# Design review: a nanobody against a Lacticaseibacillus LSM domain

The target was an LSM domain-containing protein from Lacticaseibacillus, possibly a single domain of it.

Target sequence: MNLDKYLFKNVRLTFSDGQILVGYIDDVTEAYDNENNEQSMTIIPAEGSLKGRPVEVFKSEIETVS

Starting nanobody: DVQLVESGGGLVQAGGSLGLSCAASGTIYRIYGMGWYRQAPGKQREMVATSFSEDNTKYADSAKGRFTISRDNAKNTVYLQMNSLKPEDTAVYYCNYRLPVSPYMKLIYWGQGTQVTVSS

Computed backbone of the complex, before any changes:
């Protein structure tokens, strides 16, 4: 899964424990810039306790993107 | 809640040096990473340097050999020493802190930015 295609899009993320995060992707960090050599992206949640706050999630933690 | 305050920006001639600092206020239990980013007018914000630990740092190619990130964990402060500055380094420089809020998510705090202007 290449996270670049989600940049500047509204997405629904699911995690392996069933948690869901819905929001806008305002940045994708390439693997060579991250500690563990994997992509991450910044999501701005549309709802919930973190609404409007930039949150970094790593590729390996994401089960699905839709 | 955490607030970040940058300082050290300003006007400098090409070939000169500047030191930036960014201090976090508030109660901070754990920090995943501290970084410096920059944004020139009409361009995307880009990473300059990120410290994940004292022994694990990443630099953009444009910064390698000229810029040094360092941190003082006791003061929750990150520094960027910029040497051999060039006009293309002109930008607003932002610090950020990444704090774990769950196994999956890190909340990103951004400073307000400090202007660095390098004249030829």
């Amino acid at each position: 899964m290449n996270l670049d295609k989600y940049l500047f899009k509204n997405v629904r993320l699911t995690f392996s424990d069933g948690q869901i995060l819905v929001g806008y992707i305002d940045d994708v960090t390439e693997a060579y810039d991250n500690e563990n050599n994997e992509q991450s992206m910044t999501i701005i949640p549309a709802e919930g306790s973190l609404k409007g706050r930039p949150v970094e999630v790593f590729k390996s933690e994401i089960e699905t993107v839709s | 809640d955490v607030q970040l305050v940058e300082s050290g920006g300003g006007l400098v001639q090409a070939g000169g040096s500047l030191g930036l600092s960014c201090a976090a206020s508030g109660t901070i239990y754990r920090i995943y990473g501290m970084g410096w980013y920059r944004q020139a007018p009409g361009k995307q914000r880009e990473m300059v340097a990120t410290s994940f630990s004292e022994d694990n740092t990443k630099y953009a190619d444009s910064a390698k050999g000229r810029f040094t990130i360092s941190r003082d964990n006791a003061k929750n402060t990150v520094y960027l020493q910029m040497n051999s500055l060039k006009p293309e380094d002109t930008a607003v420089y932002y610090c950020n802190y990444r704090l774990p809020v769950s196994p999956y998510m890190k909340l990103i705090y951004w400073g307000q930015g400090t202007q660095v202007t390098v004249s030829s």

The site spanned the target's Arg53 to Phe58 segment, an acidic stretch around Asp33 and Glu35, and a patch formed by Phe15, Asp17 and Glu61. Numbering is sequential along each chain, with no antibody scheme, and all changes were to the binder. Structures and binding effects alike were model predictions, which experiments might contradict.

## CDR3 and CDR2 position 52

Round 1 made R98L and Y109R, where Arg98 had formed a salt bridge with target Glu56 and Tyr109 a hydrogen bond with target Arg53. Owing to these changes, the predicted complex weakened. Leu98 only grazed Glu56 and Arg109 lay near the like-charged Arg53, so both probably worsened the charge match.

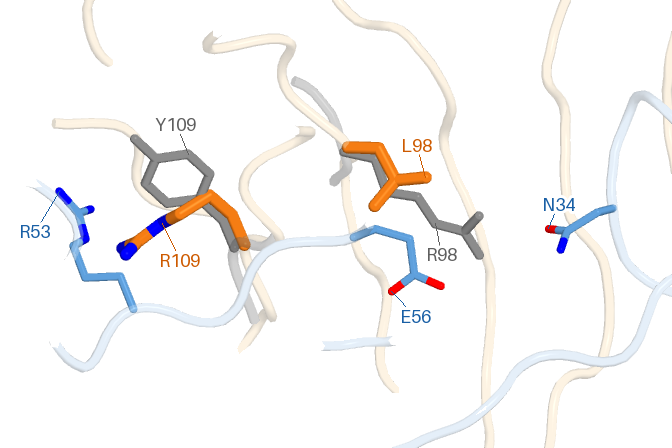
R98L and Y109R, with old side chains gray, new ones orange, and target Asn34, Arg53 and Glu56 blue. Dashes in these pictures mark polar contacts in a single prediction; the text goes by what most predictions agree on, which may be fewer bonds.

Round 2 paired F52L with Y104Q. Phe52 had rested against target Asn34 and Glu35, and Tyr104 against target Phe15, Asp17 and Glu61, hydrogen-bonding to Asp17. The prediction: a far worse binder. No reliable arrangement emerged, and either lost ring could have been responsible.

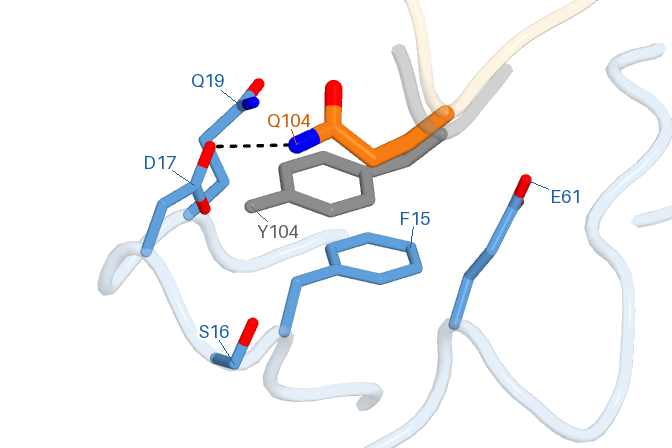
Y104Q with target Phe15, Asp17 and Glu61.

Round 3 tried I108N and Y109E. Next to Tyr109, Ile108 had touched target Thr42, Pro54 and Glu56, bonding backbone to backbone with Pro54. Relative to the working design, the pair greatly weakened the modelled association. Placement was uncertain, but losing hydrophobic packing may have outweighed any attraction to target Arg53.

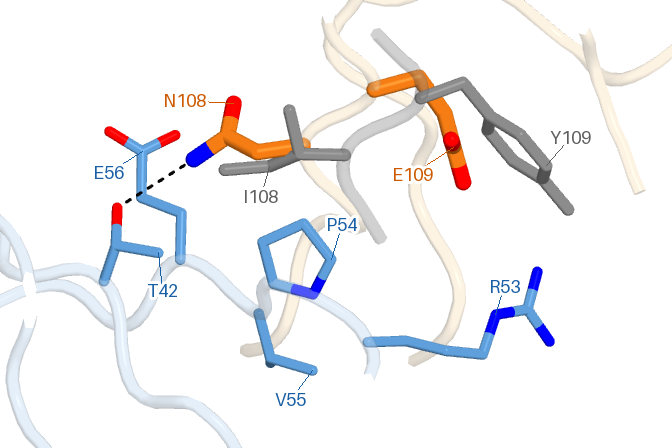
I108N and Y109E with target Thr42, Arg53 and Pro54.

Round 4 combined F52Y, facing target Asn34 and Glu35, with I108Q, over target Pro54. With these changes the computed complex became much weaker. It had no dependable geometry to separate their effects.

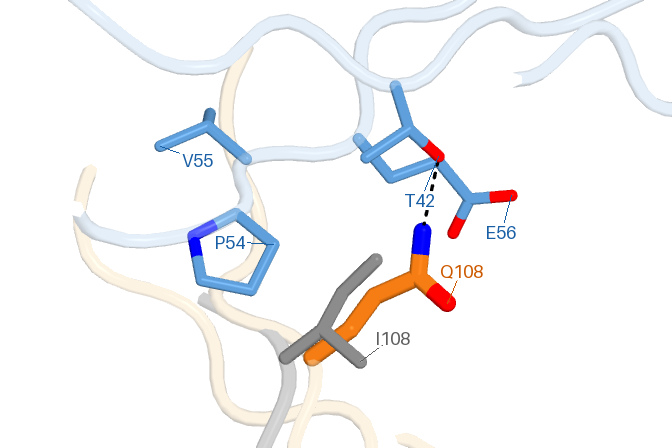
I108Q with target Thr42, Pro54 and Glu56.

Round 5 made F52Y alone, again beside target Asn34 and Glu35. The result: a better predicted binder, which became the working design. Tyr52 lay against Glu35 and hydrogen-bonded to its backbone, presumably the benefit of the added hydroxyl. This implicated I108Q in the previous loss.

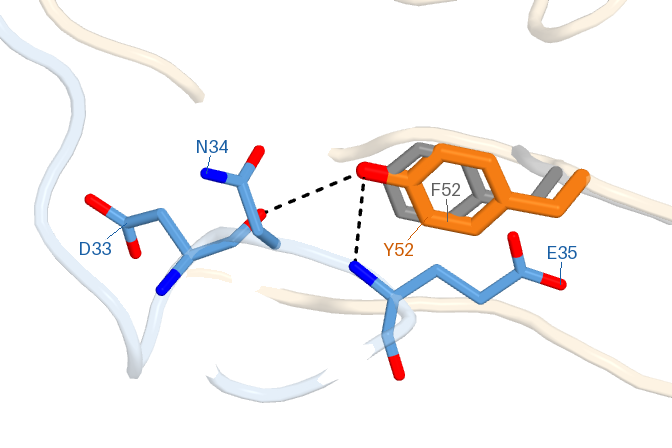
F52Y with target Asp33, Asn34 and Glu35.

Round 6 introduced I108T and Y109A, replacing residues that met target Pro54 and Glu56, and target Arg53, respectively. Against the working design, predicted association fell sharply. The binder could not be placed reliably, perhaps because smaller side chains covered this segment poorly.

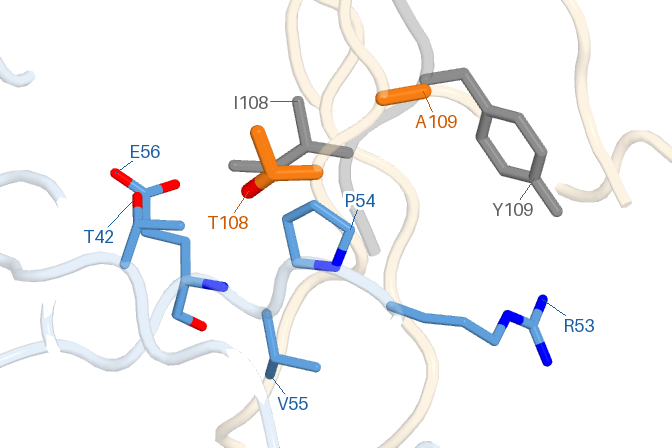
I108T and Y109A with target Arg53, Pro54 and Glu56.

Round 7 made Y104E, replacing the ring on target Phe15, Asp17 and Glu61. Owing to this change, the modelled complex weakened greatly. Its structure was uncertain, but a carboxylate would probably be repelled by those acids and offer Phe15 little.

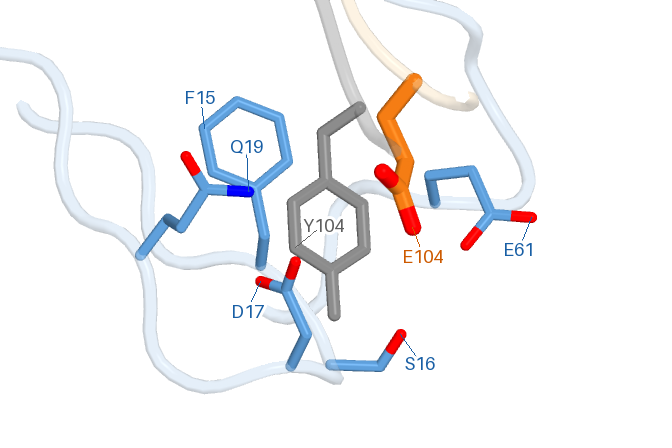
Y104E with target Phe15, Asp17 and Glu61.

## Around target Glu35

Round 8 tried Y32F and Y109P. Binder Tyr32 had hydrogen-bonded to target Glu35 and leaned on target Phe58, while Tyr109 bonded to target Arg53. The prediction: a much worse binder, with no settled placement. Both lost hydroxyls and proline's backbone constraint were possible causes.

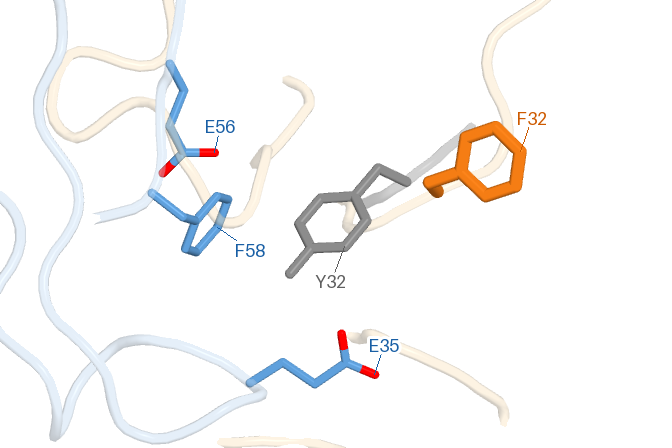
Y32F laid onto the earlier design's pose, with target Glu35, Glu56 and Phe58.

Round 9 changed that same tyrosine between target Glu35 and Phe58 alone, with Y32M. Relative to the working design, it greatly weakened the computed association. No clear binding mode remained, suggesting that flexible methionine could not replace the ring and its hydroxyl.

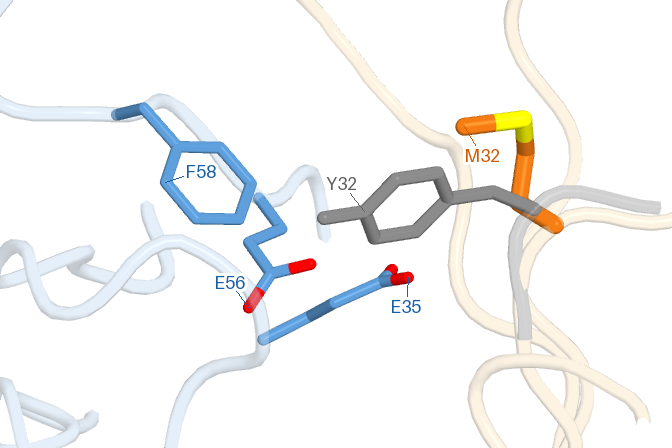
Y32M with target Glu35, Glu56 and Phe58.

Round 10 made K58N, where Lys58 had touched target Glu35 and hydrogen-bonded to target Asn37. As a result, the predicted complex weakened severely and lacked a trustworthy structure. Asparagine probably had neither the reach nor the charge for this acidic stretch.

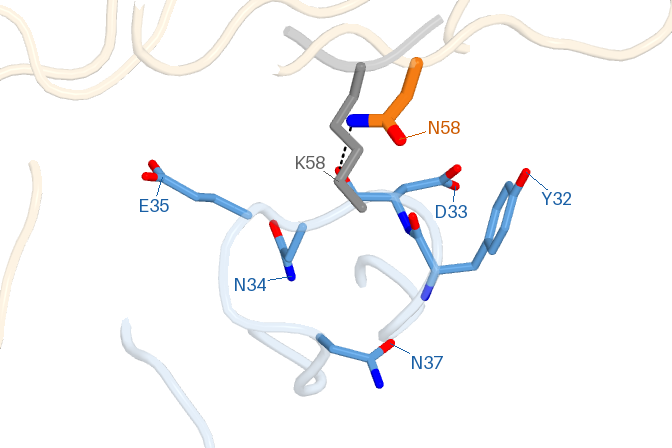
K58N with target Asp33, Glu35 and Asn37.

## Target Glu56 and its flanks

Round 11 joined E54S to R98K. Binder Glu54 had made no steady contact, and Arg98 had bridged to target Glu56. The outcome: a better modelled binder, carried forward. Lys98 kept the salt bridge, and Ser54 hydrogen-bonded to target Glu35 while binder Tyr32 lost its bond there. Removing an acid near Glu35 may have helped, though neither change was tested alone.

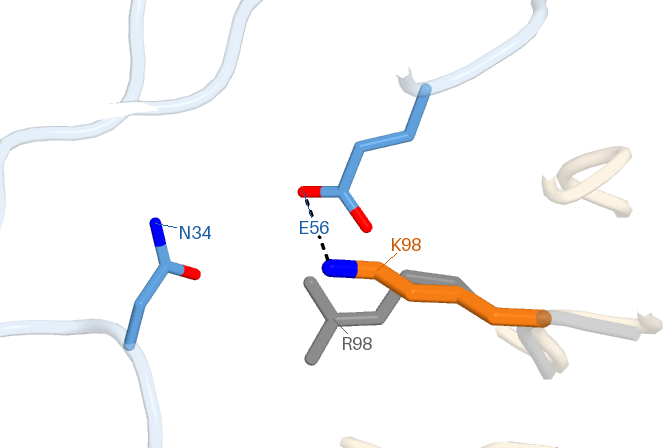
R98K with target Asn34 and Glu56.

Round 12 made V101I, Y104F, L107R and Y109W. On the target, Val101 had brushed Leu50, Tyr104 had covered the Phe15 patch, Leu107 had met Leu50 and Arg53, and Tyr109 had bonded to Arg53. Compared with the working design, expected association was far weaker. Without a reliable structure, lost hydroxyls and positive charge near Arg53 remained only suspects.

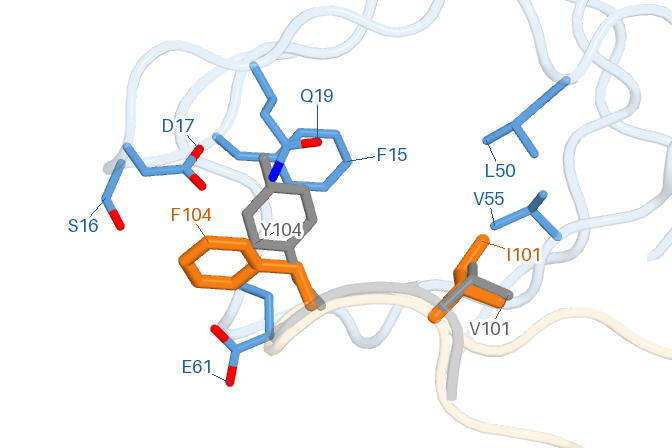
Y104F and V101I with target Phe15, Asp17 and Leu50.

Round 13 brought G33A and K106R. Gly33 had no steady contact, while Lys106 bonded backbone to backbone with target Glu56. Owing to the pair, the predicted complex strengthened, and both were kept. Arg106 retained that bond, added hydrogen bonding to the same backbone, touched target Phe58 and formed salt bridges with target Glu56 and Glu61. Binder Tyr32 regained its bond to target Glu35, and binder Asp61 and Lys64 bonded to the target's Tyr32. Arginine's broad charged group plausibly helped, although Ala33, still without steady contact, may have acted indirectly.

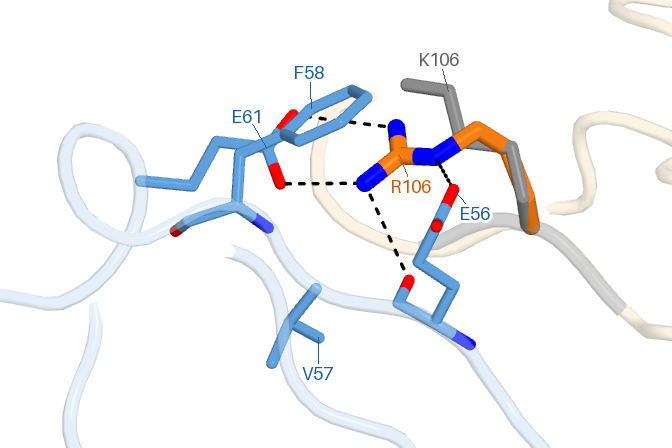
K106R with target Glu56, Phe58 and Glu61.

Round 14 tried K98S and R106P, replacing both salt-bridge partners of target Glu56. The prediction: a far worse binder, with no dependable placement. The lost charges probably mattered, and proline also lacks the backbone NH used in strand pairing.

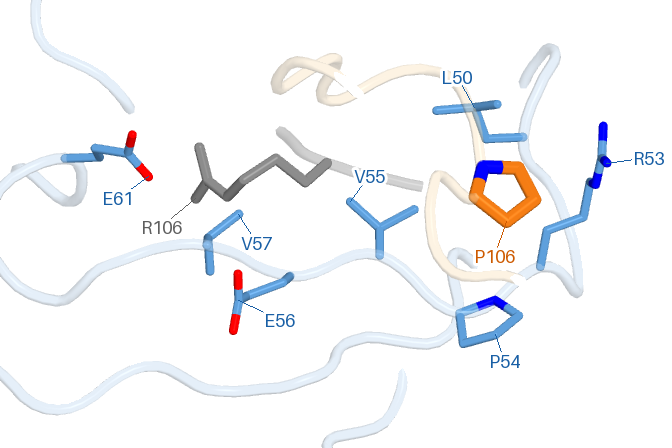
R106P laid onto the earlier design's pose, with target Val55, Glu56 and Glu61.

## CDR2 and the neighbouring loops

Round 15 made S54A and K58D. Ser54 had bonded to target Glu35, and Lys58 to target Asn37 and the backbone of target Tyr32 and Asn34. Relative to the working design, the pair weakened the modelled association. Ala54 lost contact, Asp58 sat near target Asp33, and contacts from binder Met47 and Lys64 disappeared. Repulsion probably contributed, though round 10 suggested that losing lysine was itself costly.

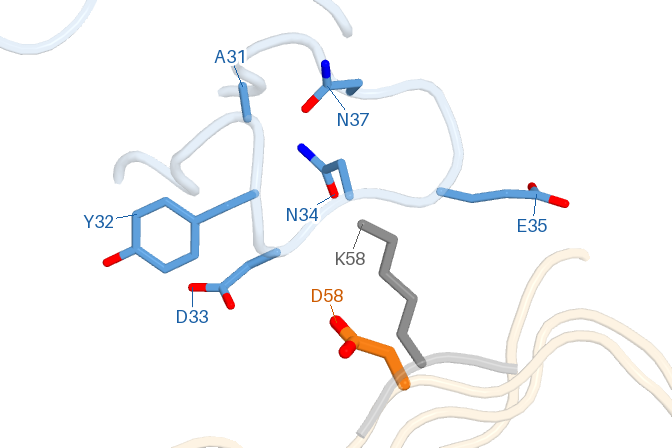
K58D with target Tyr32, Asp33, Asn34 and Asn37.

Round 16 combined Y52F, K98R, L99G and I108E. Tyr52 had engaged target Glu35, Lys98 target Glu56, and Ile108 target Thr42, Pro54 and Glu56, while Leu99 had no steady partner. Together the changes left the computed complex much weaker and its geometry unresolved. An acid beside Glu56 was one plausible cause among several.

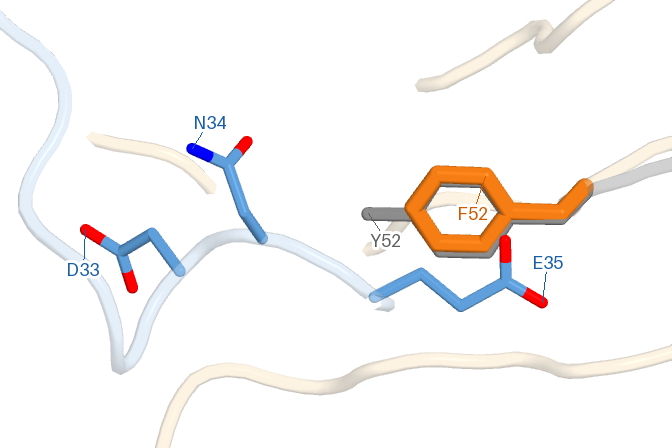
Y52F laid onto the earlier design's pose, with target Asp33, Asn34 and Glu35.

Round 17 made Y32N, S54D, Y104L and I108L. Binder Tyr32 and Ser54 had bonded to target Glu35, Tyr104 to target Ser16 and Asp17, and Ile108 to target Pro54. The result: a far worse predicted binder. Asn32 and Asp54 made no steady contact, Leu104 kept its packing without the hydrogen bonds, and Leu108 preserved isoleucine's contacts. Lost polar bonds likely outweighed extra packing from binder Val101 and Met105.

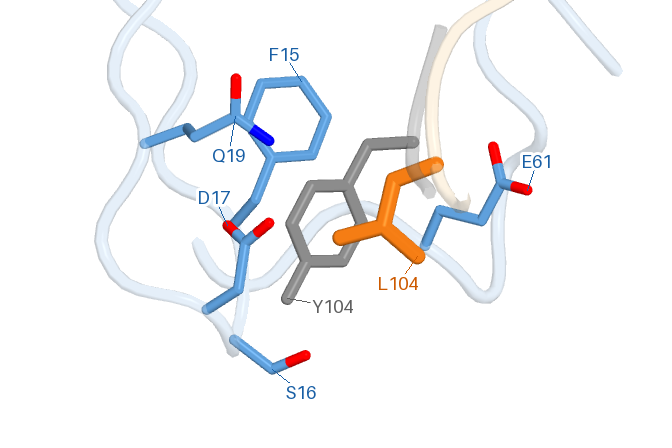
Y104L with target Phe15, Ser16, Asp17 and Glu61.

Round 18 tried Y32I, Y52K, K98R and Y109F. Binder Tyr32 and Tyr52 had bonded to target Glu35, Lys98 to target Glu56, and Tyr109 to target Arg53. Against the working design, predicted association dropped steeply. Arg98 kept the bridge and Lys52 still touched Glu35, but Ile32 disengaged and Phe109 scarcely reached Arg53. Binder Ser54 and Asn56 also lost their bonds to Glu35, so disruption of that network probably contributed.

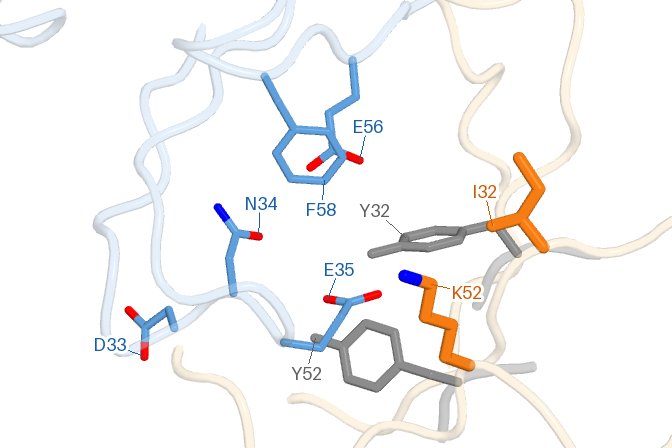
Y52K and Y32I with target Asn34, Glu35 and Phe58.

Round 19 made Y52W, D55G, N56I and L107V. Tyr52 and Asn56 had bonded to target Glu35, Asp55 had no steady contact, and Leu107 had touched target Leu50 and Arg53. Owing to these changes, the modelled complex strengthened, and all were kept. Trp52 spread across target Asp33, Asn34 and Glu35, Ile56 met Glu35, and Val107 stayed on Arg53. Binder Met105 reached target Phe15, while binder Asp61 released target Tyr32. Broader packing and less negative charge may have repaid the lost hydrogen bonds, though no change was isolated.

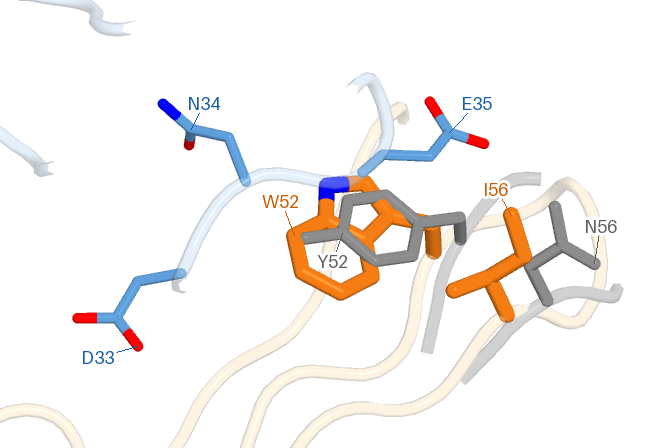
Y52W and N56I with target Asp33, Asn34 and Glu35.

## The whole interface

The best design came from round 19 and was predicted to bind far better than the start. It carried G33A, F52W, E54S, D55G, N56I, R98K, K106R and L107V.

Final sequence: DVQLVESGGGLVQAGGSLGLSCAASGTIYRIYAMGWYRQAPGKQREMVATSWSSGITKYADSAKGRFTISRDNAKNTVYLQMNSLKPEDTAVYYCNYKLPVSPYMRVIYWGQGTQVTVSS

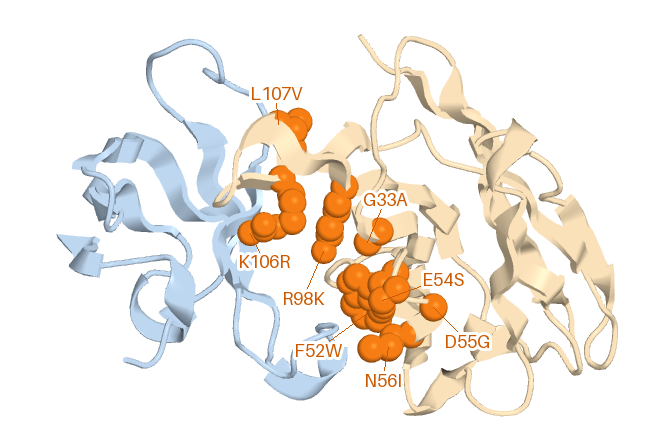
The final complex, with the target pale blue, the binder pale orange and side chains differing from the start as orange spheres.

The predictions favored a CDR3 that paired its backbone with target Pro54 and Glu56, with positive side chains at binder positions 98 and 106 and a hydrophobic one at 108. They favored tyrosine at 104 for the target's Phe15 patch and at 109 for target Arg53, although 109 was never changed alone. Along the acidic stretch, the preferred binder had tyrosine at 32, lysine at 58, a large aromatic at 52 and, on the evidence of combined changes only, serine at 54.

The predictions argued against acids at binder positions 58 and 104 and against replacing binder Tyr32 or Lys58. Designs with polar residues at 108 or proline at 106 or 109 also fared poorly, always alongside other changes. Overall, this largely acidic site favored positive charge, aromatic coverage and intact backbone pairing.